The target was a chitin-binding type-3 domain-containing protein. Its binding site lay on the helices near the N-terminus, where hydrophobic residues were bordered by polar and acidic ones. The binder was a 76-residue minibinder with four helices.

Target sequence: MNRKEFVAQQMNRAFQLMADGLNLRESQAMEIADLYEGWATGKAYATGKIVKYGVNADGETQLYTVLQDHTSQENWTPDTAPSLYKKVGFTDSGLPIWTQPLGASDAYNTGDKVSHKGKEWLSTVDGNVWEPGVYGWEAE

Starting binder sequence: SREEAVEELFRRIRRYVPREQGRDPVKSDAELRRILRVFYEAGVIESPGQLEDVLEGRRSISSLPPRWQELARKLQ

All structures and binding outcomes here came from computation rather than experiment. Each step mutated the current lead, initially the starting binder, and was compared with it.

## Step 1: E56S and L75H

With E56S and L75H, predicted binding strength fell. In helix 4, the binder's Leu75 had rested against target Gln10, Arg13 and Ala14, whereas the more polar histidine met Phe6 instead. In helix 3, Ser56 hydrogen-bonded to the backbone of target Arg3 but lacked glutamate's reach to Val7. Either loss of packing may have mattered, and the pair was dropped.

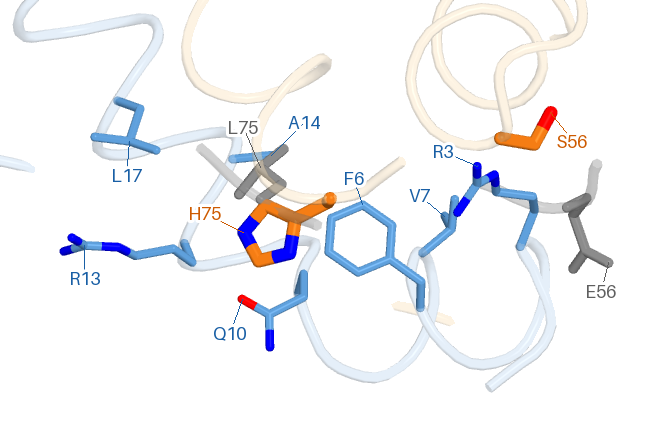
L75H and E56S near target Arg3, Phe6, Val7, Gln10, Arg13 and Ala14, with old side chains gray, new ones orange and target residues blue. Throughout, dashed lines are the polar contacts of just the one model drawn; a bond that most other predictions lack is treated as absent in the text.

## Step 2: P18E and L51I

Modelled binding after P18E and L51I was far worse than that of the current lead. The binder's loop residue Pro18 had lain against target Ala8 and Asn12, while Leu51 only grazed Ala14 and Met18. Replacing proline may have loosened the loop, but the variant could not be placed reliably and was set aside.

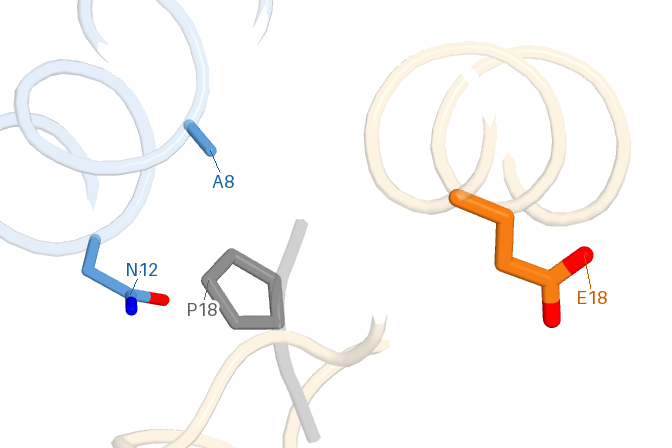
P18E beside target Ala8 and Asn12, with the variant overlaid on the earlier pose.

## Step 3: Y16F and L75Q

The Y16F and L75Q variant was predicted to be severely impaired. In helix 1, the binder's Tyr16 had packed against target Val7, but phenylalanine only brushed Ala8 and Met11. Gln75 gave up leucine's contacts for one with target Leu17, again suggesting that a polar residue suited this position poorly. Neither mutation was kept.

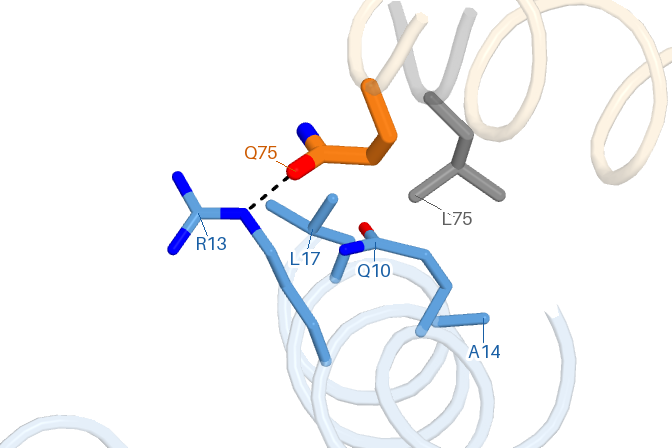
L75Q near target Gln10, Arg13, Ala14 and Leu17.

## Step 4: F39A and P48Q

Together, F39A and P48Q were computed to destabilize binding greatly. The binder's Phe39, in helix 2, had covered target Phe15, Met18 and Leu22, and the loop residue Pro48 had also met Phe15. Alanine's methyl group probably could not fill the ring's space. No dependable pose emerged, and the lead stood.

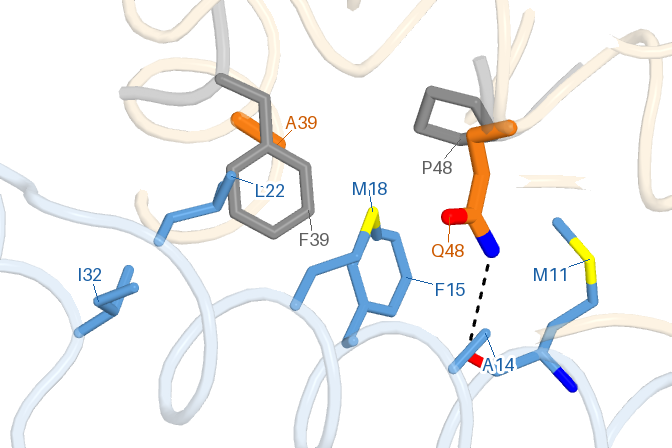
F39A and P48Q around target Met11, Ala14, Phe15, Met18, Leu22 and Ile32.

## Step 5: R11E and V26I

Carrying R11E and V26I, the binder was predicted to hold the target more tightly. Its loop residue Val26 had scarcely reached target Asn12, Phe15 and Leu35. Isoleucine, one carbon larger, packed against all three and formed a backbone hydrogen bond with Asn12. Better filling was a plausible cause, although R11E, with no lasting target contact before or after, could have acted indirectly. This variant became the current lead.

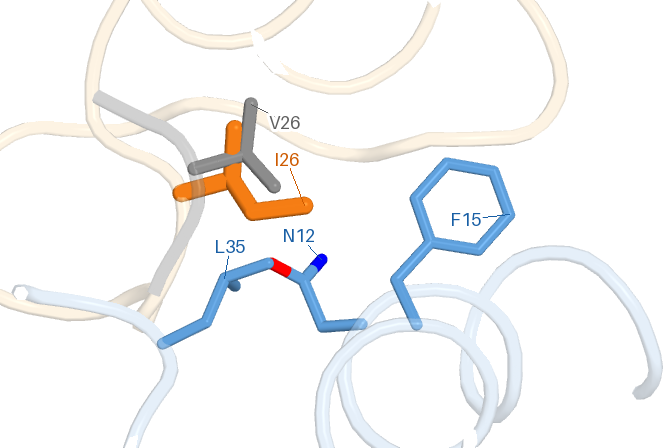
V26I beside target Asn12, Phe15 and Leu35.

## Step 6: L32A and R67H

With L32A and R67H, expected binding strength dropped sharply. The binder's Leu32, in helix 2, had touched target Phe15. Its Arg67, in helix 4, had lain along target Met18 and Leu22 and hydrogen-bonded to the backbone of Gly21. Both replacements were shorter and may have left gaps, but the pose was too uncertain to tell. Both were discarded.

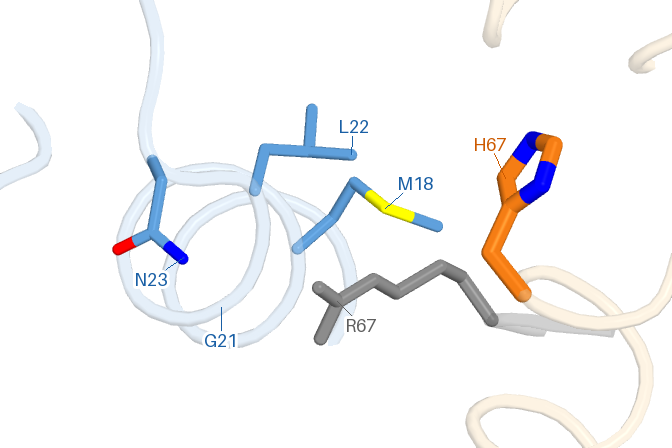
R67H near target Met18, Gly21, Leu22 and Asn23, with the variant overlaid on the earlier pose.

## Step 7: I35V and L71V

Predicted binding after I35V and L71V was better than that of the current lead. In helix 2, the binder's Val35 retained target Ile32 and Leu35 and added Phe15. In helix 4, Val71 retained target Leu17 and Met18 and added Ala14. Binder Asp24 also gained a hydrogen bond to target Asn12. The smaller side chains perhaps let the helices settle more snugly, and both were carried into the new lead.

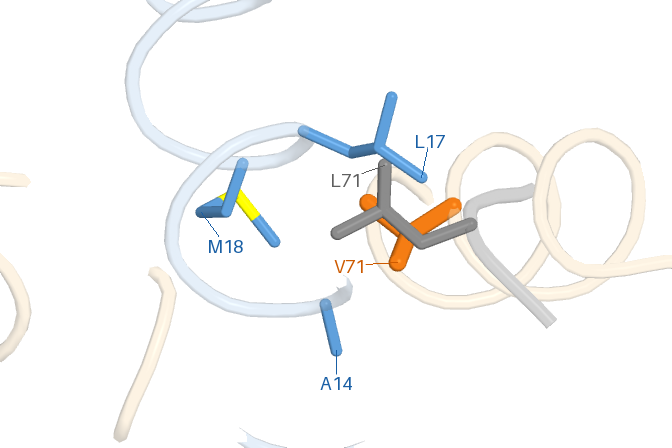
L71V against target Ala14, Leu17 and Met18.

## Step 8: D24E and I45K

The D24E and I45K variant was essentially unchanged in modelled binding. The binder's longer Glu24 lost aspartate's hydrogen bond to target Asn12, suggesting that this bond was dispensable. Loop position 45 made no persistent contact as either residue. The lead was retained.

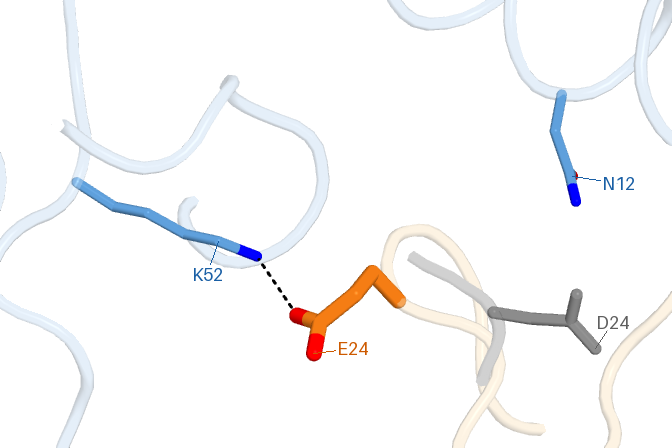
D24E near target Asn12 and Lys52.

## Step 9: W68Y and L75S

W68Y with L75S was predicted to be strongly destabilizing for binding. In helix 4, the binder's Trp68 had spanned target Phe15 and Met18, but tyrosine only skimmed Met18. Small, polar Ser75 lost leucine's packing with target Arg13, Ala14 and Leu17. The helix had probably lost too much nonpolar contact, and neither mutation advanced.

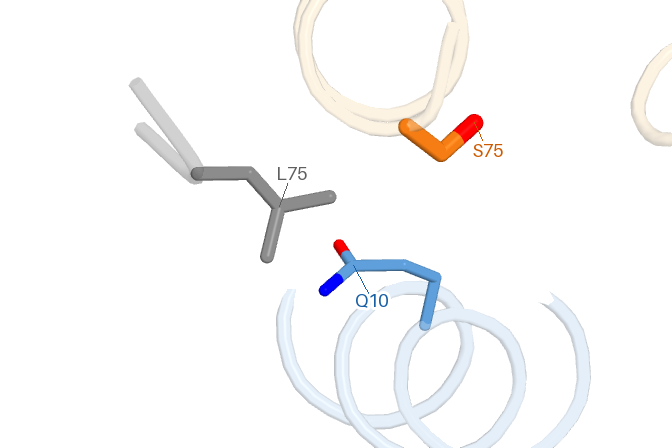
L75S near target Gln10, with the old binder overlaid on the new pose.

## Step 10: D24H and V71M

With D24H and V71M, the binder was expected to bind far more loosely. Its His24 lost the hydrogen bond to target Asn12, a loss tolerated in step 8. Met71 kept target Leu17 and Met18 but, like the original leucine, missed Ala14. Compact valine may have fitted best, although histidine could have shared the blame. The lead stayed.

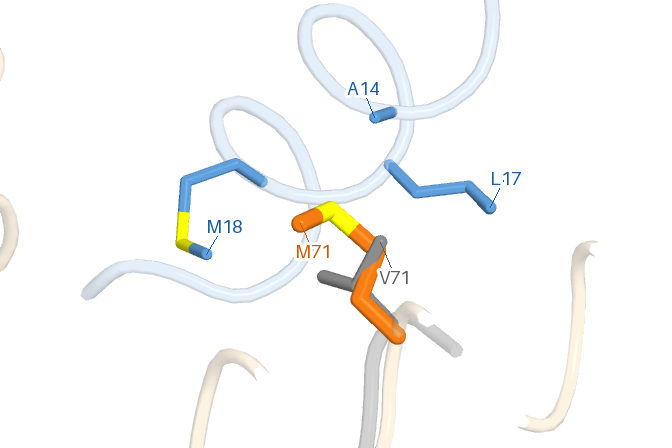
V71M against target Ala14, Leu17 and Met18.

## Step 11: V38L and E41K

For V38L with E41K, computed binding strength declined. In helix 2, the binder's Leu38 kept target Ile32 but exchanged hydrophobic Leu24 for polar Gln28, presumably a poorer partner. Lys41 lost glutamate's faint contact with that glutamine, and the salt bridge from binder Arg37 to target Glu31 disappeared. The pair was dropped.

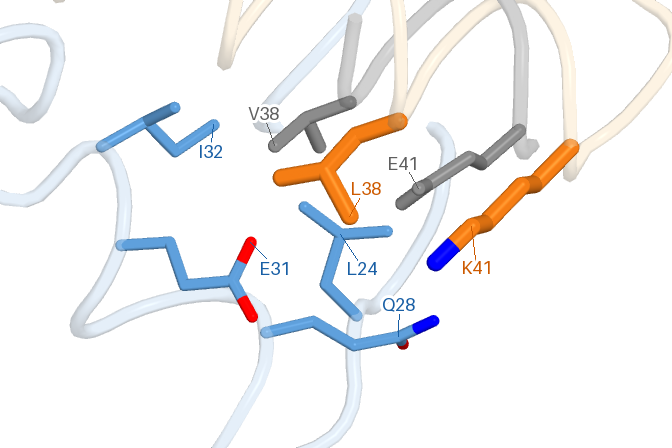
V38L and E41K near target Leu24, Gln28, Glu31 and Ile32.

## Step 12: P18Y and I26L

Modelled binding after P18Y and I26L was worse than that of the current lead. The binder's Tyr18 met target Glu5 instead of proline's partner Asn12. Ile26 had by then packed only against target Leu35, and leucine added Phe15. That gain did not explain the decline, so losing proline's rigidity seemed the likelier cause. Neither was kept.

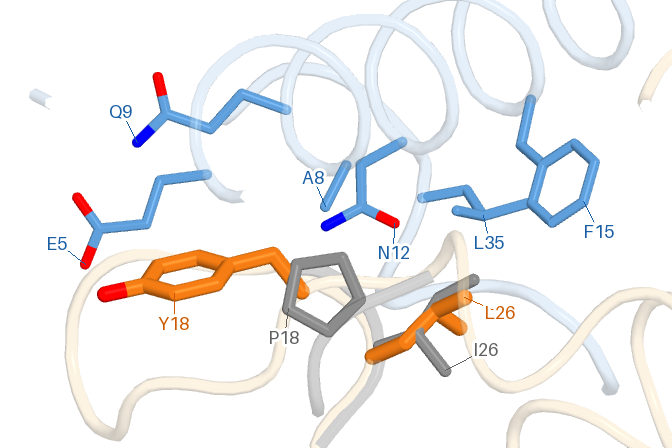
I26L and P18Y near target Glu5, Ala8, Gln9, Asn12, Phe15 and Leu35.

## Step 13: Y16R and W68F

The Y16R and W68F variant was greatly impaired in predicted binding. The binder's Arg16 traded marginal contacts with target Ala8 and Met11 for one with the like-charged Lys4. Phe68 held target Met18 but lost Phe15, as tyrosine had, suggesting that tryptophan's larger ring system was needed to span both. The lead stood.

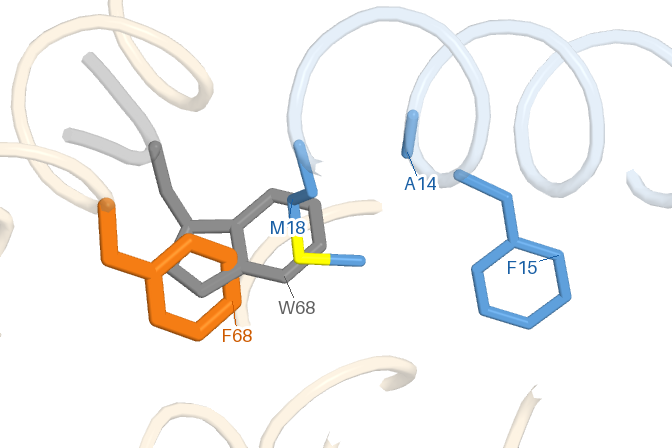
W68F beside target Ala14, Phe15 and Met18.

## Step 14: I13W and Y16I

I13W with Y16I was computed to be about neutral for binding. In helix 1, the binder's Trp13 packed against target Met11 and Phe15, where isoleucine had only grazed Phe15, and Ile16 stayed peripheral. Binder Val17 lost target Phe15, however, so gains and losses may have cancelled. The pair was not adopted.

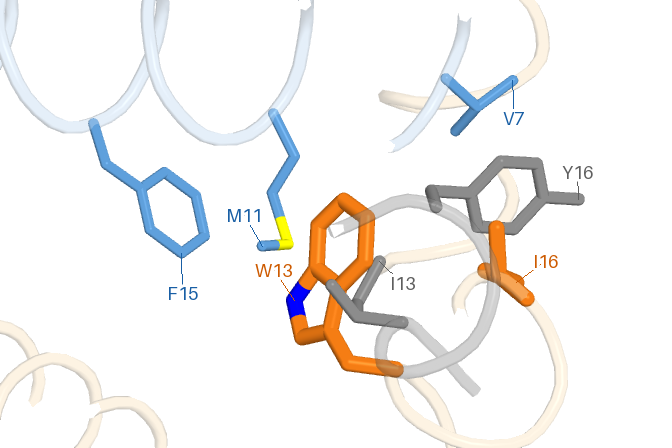
Y16I and I13W near target Val7, Met11 and Phe15, with the old binder overlaid on the new pose.

## Step 15: L32I and E41P

With L32I and E41P, the binder was predicted to bind much more weakly. Its positions 32 and 41 lost only light contacts, with target Phe15 and Gln28 respectively, and Arg37 again lost its salt bridge. Proline lacks a backbone amide hydrogen and may have distorted helix 2. The variant was discarded.

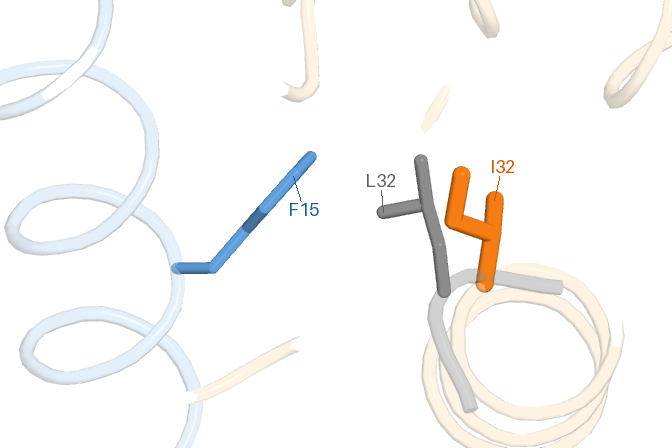
L32I near target Phe15.

## Step 16: L32R and F39A

With L32R and F39A, modelled binding strength fell steeply. The binder lost the ring that had covered target Phe15, Met18, Ala19 and Leu22, and gained a charge at a position that had bordered Phe15. As in step 4, no reliable pose was found, which suggested a central role for Phe39 without isolating it. The lead stayed.

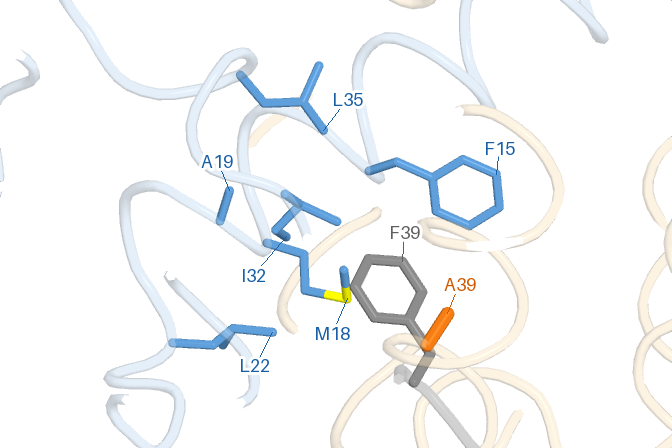
F39A amid target Phe15, Met18, Ala19, Leu22, Ile32 and Leu35.

## Step 17: L32I and V35W

Expected binding after L32I and V35W was worse than that of the current lead. The binder's Ile32 again lost target Phe15. Trp35 met the same target residues as valine (Phe15, Ile32 and Leu35), while binder Val17 lost Met11 and Phe15, perhaps displaced by the added bulk. Neither mutation was kept.

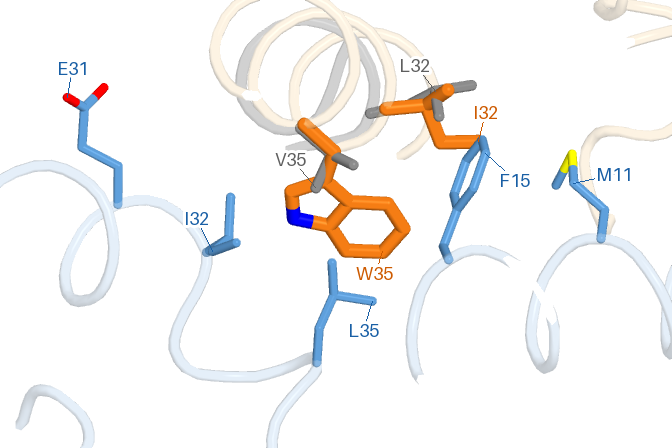
V35W and L32I near target Met11, Phe15, Glu31, Ile32 and Leu35.

## Step 18: R67N and L75V

The R67N and L75V variant was roughly unchanged in predicted binding. The binder's Asn67 kept target Met18 but lost Leu22 and the hydrogen bond to Gly21. Val75 kept target Arg13 and Ala14 and traded Leu17 for Gln10, suggesting that another aliphatic residue could serve there. The lead was retained.

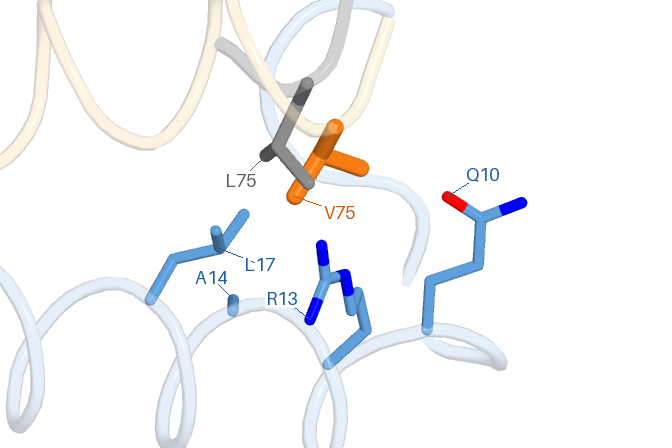
L75V against target Gln10, Arg13, Ala14 and Leu17.

## The resulting design

The best design came from step 7 and carried R11E, V26I, I35V and L71V. It was predicted to bind far better than the starting binder, with a confidently modelled interface.

Final binder sequence: SREEAVEELFERIRRYVPREQGRDPIKSDAELRRVLRVFYEAGVIESPGQLEDVLEGRRSISSLPPRWQEVARKLQ

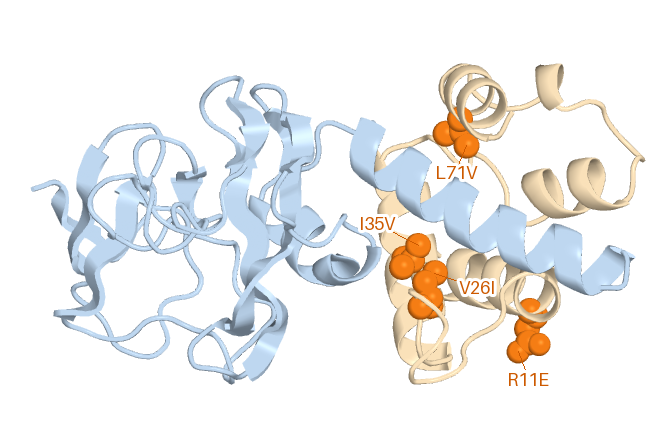
The final complex, with the target pale blue, the binder pale orange and side chains differing from the start as orange spheres.

Because mutations came in pairs, the preferences at individual positions remained inferences. The predictions favored close hydrophobic packing around target Phe15 and Met18, with large aromatics at binder Phe39 and Trp68. Around these, they favored compact branched residues on the binder: Ile26 against target Leu35, Val35 and Val38 against target Ile32, and Val71 against target Ala14, Leu17 and Met18. Leucine or valine suited binder position 75, and every variant lacking binder Pro18 or Leu32 fared worse.

At the rim, the favored design paired binder Lys27 and Arg37 with target Asp34 and Glu31, while the hydrogen bonds from binder Asp24 and Arg67 appeared expendable. The predictions argued against shrinking the binder's two central aromatics, enlarging its positions 35, 38 or 71, placing a polar residue at 75, or putting proline at 41 in helix 2.